Substitutions in a nanobody against an Hpt domain

The target is an Hpt domain-containing protein from Candidatus Thiosymbion oneisti, possibly a single domain of it. The site is mostly helical, with a short loop at one side.

Target sequence: MEEKRVNTESIATDLPAWDEAAALEIAGDNLDLARELVQMLVRGLPQDLSDLRRCFQASDWPLLTATAHRMRGATSYCGVPALDAHLKALEDSAKAGDRERVDAELAQVVREAERLTRTMTPTE

Starting nanobody: EVQLVESGGGLVQTGDSLRLSCAASGSSSEILIMAWFRQAPGKQRELVARVSMLGNINYADFAKVRFTISRDTAKQTVYLQMSSLRPEDTAVYYCAVLADFEEYWGQGTQVTVSS

The predicted pose of the binder on its target:
């Protein structure tokens, strides 16, 4: 019990990159559709991350908020809880104008996007 | 911005067939999903069928046997072939698309099936 309590300090980092069961529920138990949707999301992530970084560098919090919000529209079809959670936190931080928190959550969004991309990249 | 034009609805008798069509225009973005929903009086809107860009299809349970969805990518048009229609199929049928993960909806076309 005590050792598992140490692990709960990183609850957000324990979320899966791709939750297949959640993705299947969204896709009506059609695994091919579920995979198609998350792969379309992953294809767009490099541009999305580039857009977020530009907004941050310009301190354009309204555009950063709108960009994170649009990305969350896409994540809602895909079963990607870790990325979605950090996009929500990023969106909320940008709405508040909290630069320090925006910087931290943007770093987490980048990390989770890279993890999702690795997860969805085929291996030999 | 995507604009949707539905057609093919009408009044028919039990056992008849109808074909609905919906043409999408005005978008430079890829259309990921084209779908048909329906809403009967006093009920919530429900999925009938959807087809993805790669041809992956879902049907609602009530539609699996009697309805066929198809997509003409060149025309950006989705069809719903409905056969063996029953009074419980009476509803407004809506075309919907997901383009760049944004949802667009048609105005709906009435299908009425008399007993």

Numbering is sequential along each chain, with no antibody scheme. All structures and binding changes here are computed, and none is measured. The binder's CDR2 faces target Ala27, Asn30, Asp32, Leu33 and Glu36, its CDR1 reaches target Met40 and Arg43, and its CDR3 lies against a largely hydrophobic patch around target Tyr77. Each mutant is a change to the binder, compared with the baseline, the best design so far.

On this prediction, Asn56Asp would make binding much weaker. Asn56, in CDR2, packs against target Asp32 and Leu33 and hydrogen bonds to target Glu36, whereas the mutant has no reliable pose. Aspartate keeps the shape but probably fails by replacing a hydrogen bond donor with a negative charge between acidic residues.

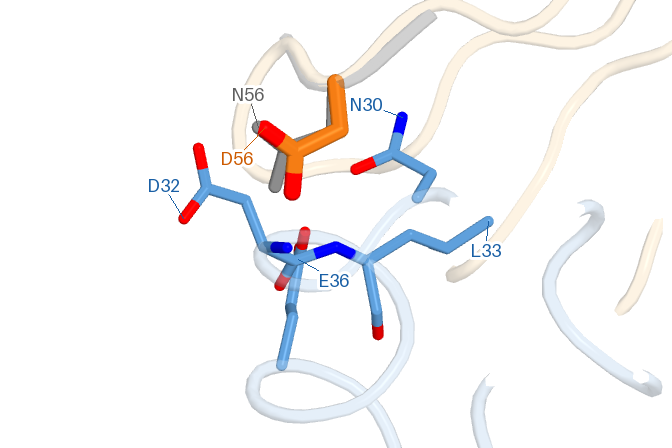
Asn56Asp on the baseline pose, with the old side chain gray, the new one orange, and target Asn30, Asp32, Leu33 and Glu36 blue. In every panel, a dashed line is a polar contact in that particular model; some don't hold up in repeat predictions, and the text doesn't count them.

The Ser52Gly mutant is built from the same baseline and is predicted to be a far weaker binder. Ser52, also in CDR2, hydrogen bonds to target Glu36. With glycine the model cannot place the binder confidently, perhaps because the hydroxyl is gone and the loop is looser.

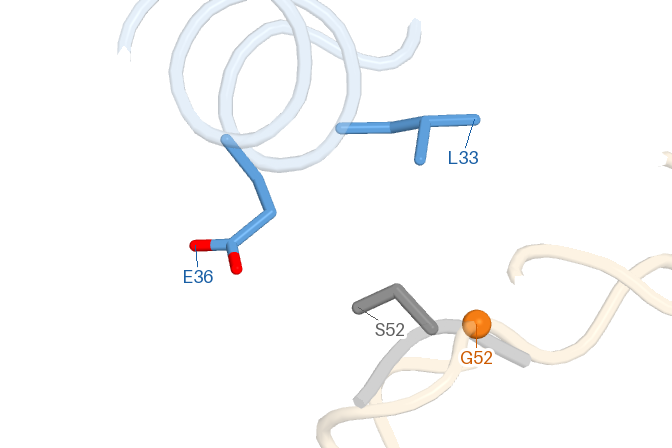
Ser52Gly beside target Leu33 and Glu36.

Computed affinity following Leu54Asp and Asn56Asp together is far lower. Leu54 rests on target Glu36 and bonds to it through the backbone, next to the Asn56 contacts. No dependable pose remains. More acid here is plausibly repelled, but Asn56Asp is already damaging alone, so the share of Leu54Asp is unknown.

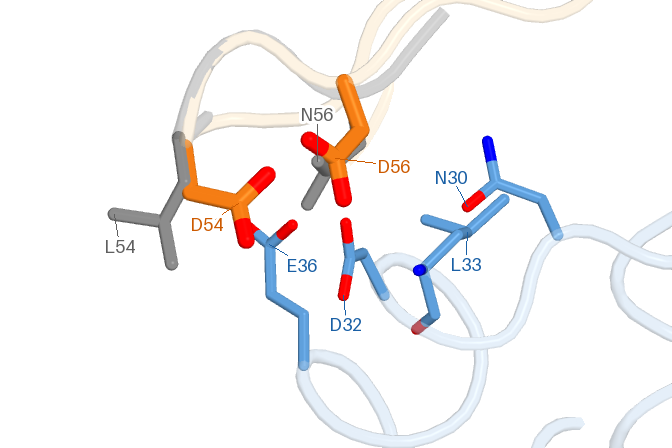
Leu54Asp and Asn56Asp on the baseline pose, with target Asn30, Asp32, Leu33 and Glu36.

With Ser29Leu, predicted binding goes up. Neither side chain at this CDR1 position touches the target consistently, so the contacts do not explain the gain. Leu29 joins the baseline.

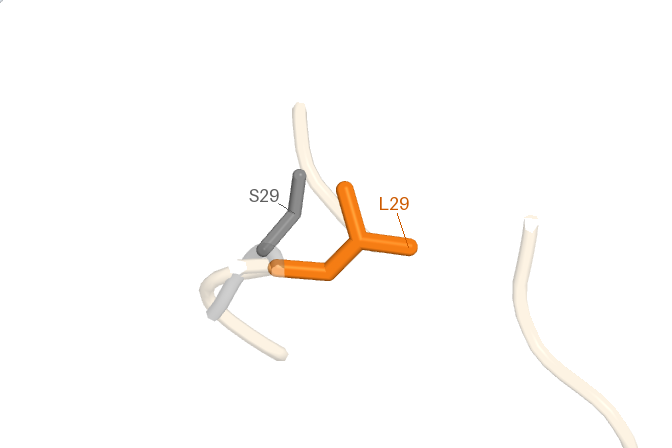
Ser29Leu, with no target residue near enough to draw.

Arg50Leu is expected to strengthen binding. Arg50, in CDR2, hydrogen bonds to the backbone of target Ala27 and packs against target Leu33, while leucine only grazes Leu33. Contact is lost, so the reason is unclear, though avoiding a partly buried charge may help. Leu50 is carried forward.

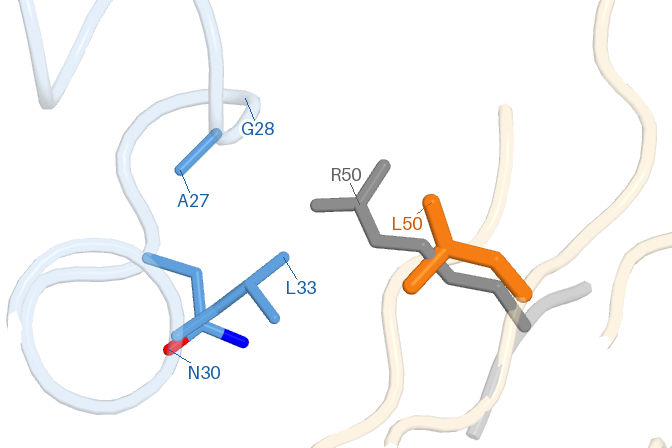
Arg50Leu with target Ala27, Gly28, Asn30 and Leu33.

The Met53Leu mutant is modelled as a stronger binder than the updated baseline. This CDR2 position keeps its backbone hydrogen bond to target Glu36 but stops packing against target Met40. That packing appears dispensable, and no new contact accounts for the improvement. The baseline now includes Leu53.

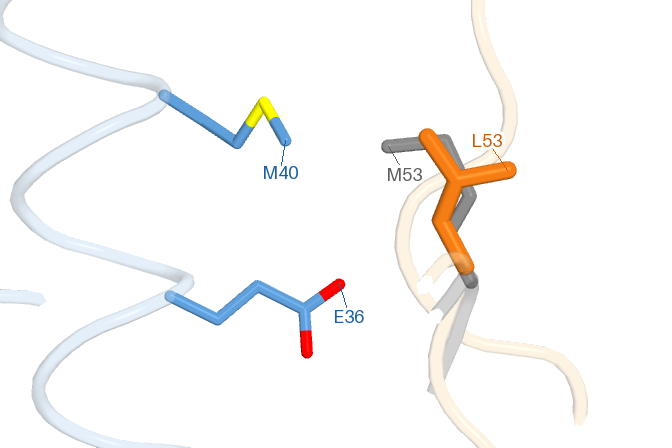
Met53Leu with target Glu36 and Met40.

Predicted affinity after Glu103Phe is much lower. Glu103, in CDR3, lies against target Tyr77 and hydrogen bonds to it. The mutant finds no convincing pose, suggesting that an aromatic ring cannot stand in for this polar interaction.

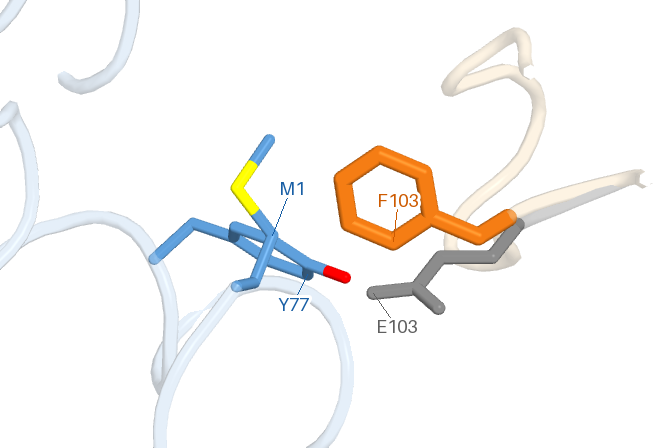
Glu103Phe on the baseline pose, with target Met1 and Tyr77.

With Asn58Gly, computed binding goes down. Asn58, in CDR2, hydrogen bonds to target Asn30 and the backbone of target Ala27, whereas glycine only brushes Ala27 and Leu33. The pose shifts. Binder Ile33 gains packing against target Leu37 and Tyr77, and binder Leu50 against target Leu33. However, binder Leu53 loses its bond to target Glu36, and binder Phe101 leaves target Leu41 and Tyr77. The amide seems to hold the nanobody in register.

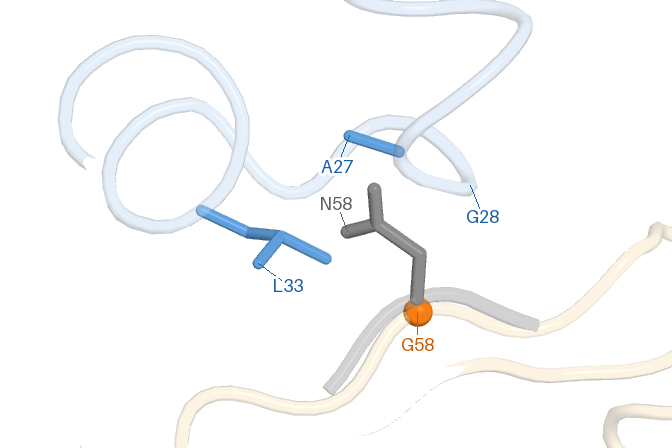
Asn58Gly, with the old binder laid onto the new pose, beside target Ala27, Gly28 and Leu33.

On this prediction, Leu54Asn would make little difference to binding. Asparagine keeps both the packing and the backbone bond to target Glu36, and adds another hydrogen bond to it. That bond may only repay the cost of taking an amide out of water. The baseline keeps Leu54.

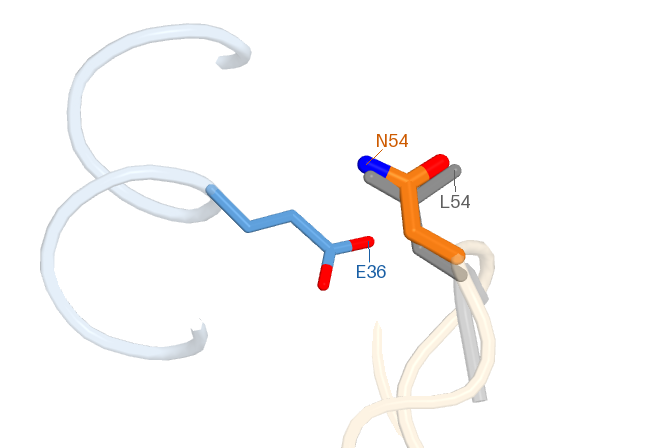
Leu54Asn beside target Glu36.

The Phe101Pro mutant is predicted to be a much weaker binder. Phe101, in CDR3, fills the patch formed by target Leu37, Met40, Leu41, Ala74, Tyr77 and Cys78. With proline there is no trustworthy pose. Its small ring probably leaves the patch uncovered and may also distort the loop.

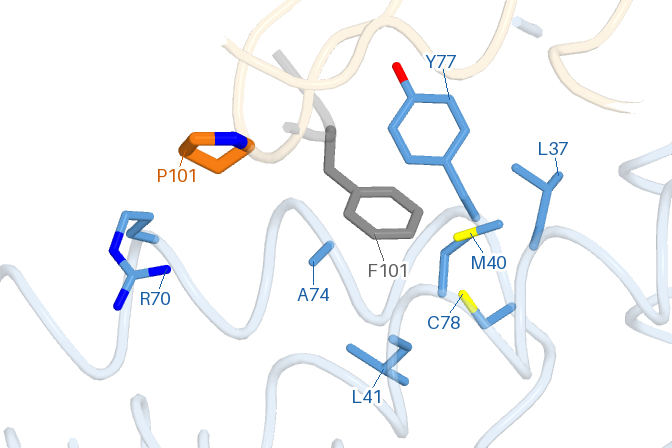
Phe101Pro on the baseline pose, with target Leu37, Met40, Leu41, Arg70, Ala74, Tyr77 and Cys78.

Modelled affinity following Ser52Asp falls sharply. The serine that bonds to target Glu36 becomes a carboxylate, and the model settles on no pose. As with glycine, the donor is missing, and like charges probably add to the problem.

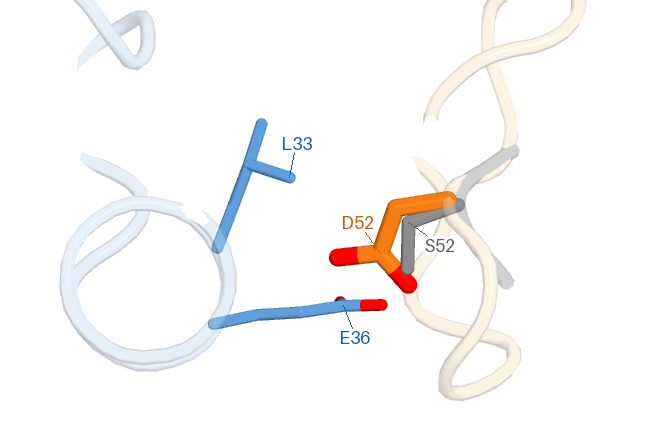
Ser52Asp on the baseline pose, with target Leu33 and Glu36.

With Glu103Gln, expected binding drops steeply. Glutamine is about the size of the glutamate that meets target Tyr77 and can still form hydrogen bonds, yet the placement becomes uncertain. Together with the phenylalanine result, this points to the carboxylate itself, perhaps as a stronger acceptor for the tyrosine hydroxyl.

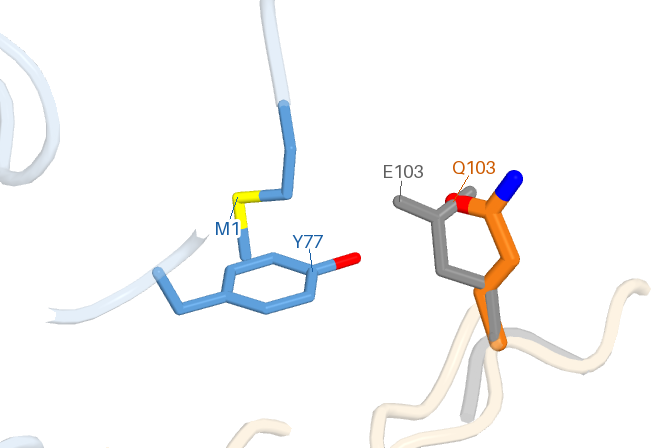
Glu103Gln on the baseline pose, with target Met1 and Tyr77.

Ser52Tyr would greatly weaken binding, according to the model. No reliable pose is found. Tyrosine has a hydroxyl, but its ring is probably too bulky to bring it where serine meets target Glu36. All three replacements suggest that this position needs a small donor.

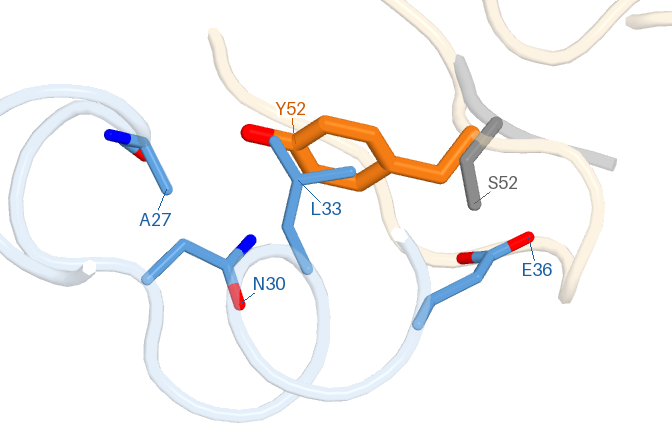
Ser52Tyr on the baseline pose, with target Ala27, Asn30, Leu33 and Glu36.

The Glu102Asp mutant is computed to bind about as well as the baseline. Glu102, in CDR3, makes only glancing contact with target Arg70, and the shorter aspartate has no persistent partner. That contact seems to contribute little, and Glu102 stays.

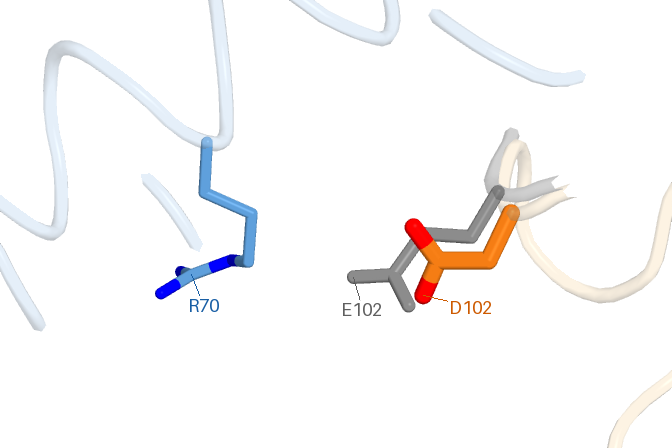
Glu102Asp near target Arg70.

Predicted affinity after Leu98His is far lower. Leu98, in CDR3, packs against target Tyr77, and the mutant cannot be positioned with confidence. A flat, polar imidazole is probably a poor fit at this edge of the hydrophobic patch.

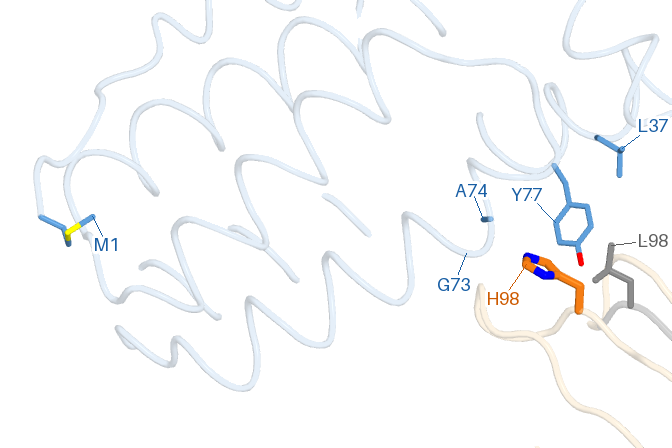
Leu98His with target Met1, Leu37, Gly73, Ala74 and Tyr77.

With Asn56Glu, modelled binding goes down by a large margin. Glutamate still packs against target Asp32 and Leu33, but it loses the hydrogen bond to target Glu36 and brings its charge close to Asp32. Binder Glu30 also loses its salt bridge with target Arg43. Both acids tried at position 56 fare badly, consistent with repulsion and a missing donor.

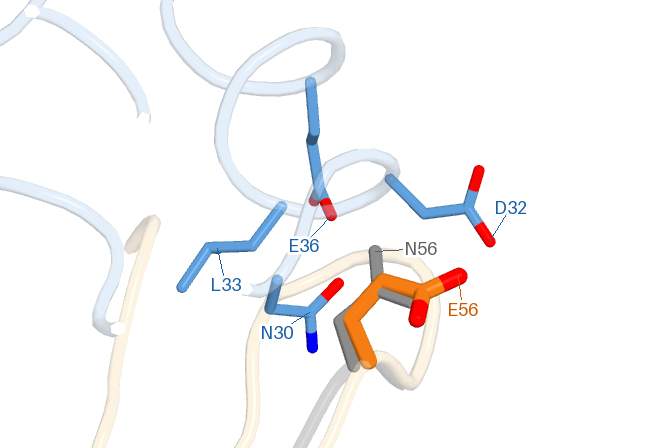
Asn56Glu with target Asn30, Asp32, Leu33 and Glu36.

On this prediction, Leu32Ile and Phe101Trp together would make binding stronger. In CDR1, isoleucine packs against target Met40 as leucine does. In CDR3, tryptophan touches the same target residues as phenylalanine, and its larger ring may cover them more fully. Neither substitution is tested alone, so the gain belongs to the pair, and both are kept.

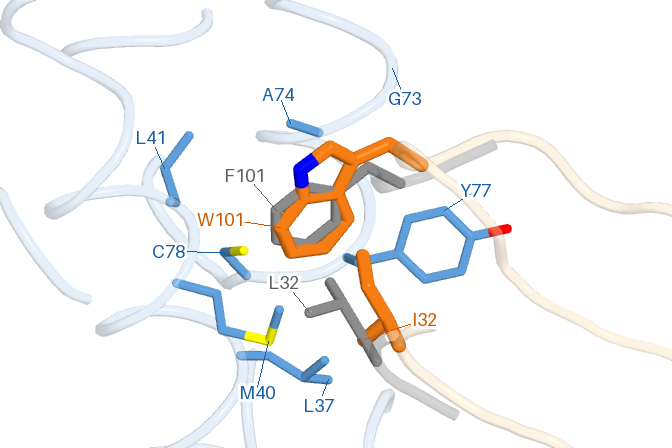
Leu32Ile and Phe101Trp with target Leu37, Met40, Leu41, Gly73, Ala74, Tyr77 and Cys78.

The best design overall carries Ser29Leu, Leu32Ile, Arg50Leu, Met53Leu and Phe101Trp. It has a confidently modelled interface and is predicted to bind much more strongly than the starting nanobody.

Final sequence: EVQLVESGGGLVQTGDSLRLSCAASGSSLEIIIMAWFRQAPGKQRELVALVSLLGNINYADFAKVRFTISRDTAKQTVYLQMSSLRPEDTAVYYCAVLADWEEYWGQGTQVTVSS

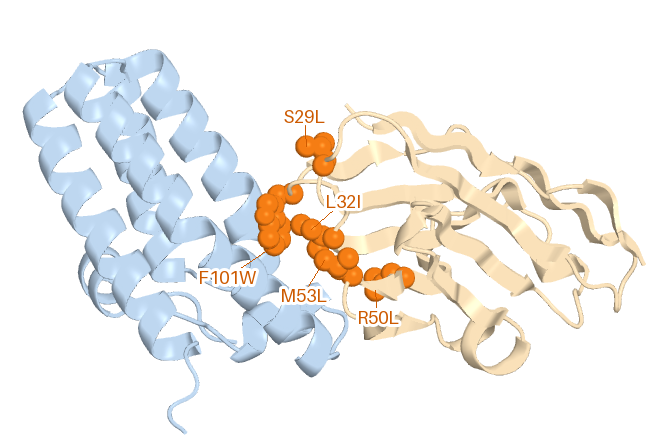
The final complex, with the target pale blue, the binder pale orange, and side chains that differ from the start as orange spheres.

The predictions favor a binder that meets the target's acidic patch with small, neutral hydrogen bond donors. Binder Ser52 and Asn56 serve target Glu36, supported by the backbone at positions 53 and 54, while binder Asn58 holds the target around Ala27 and Asn30. Binder position 54 accepts leucine or asparagine, and leucine is preferred at 29, 50 and 53 for reasons the contacts leave open.

On the hydrophobic patch, the predictions favor a large aromatic at binder position 101, with Leu98 and the carboxylate of Glu103 against target Tyr77. An aliphatic side chain at binder position 32 covers target Met40, and binder Glu30 pairs with target Arg43, though it is never varied. They disfavor acids at binder positions 52 and 56, glycine at 52 or 58, tyrosine at 52, histidine at 98, proline at 101, and loss of the charge at 103.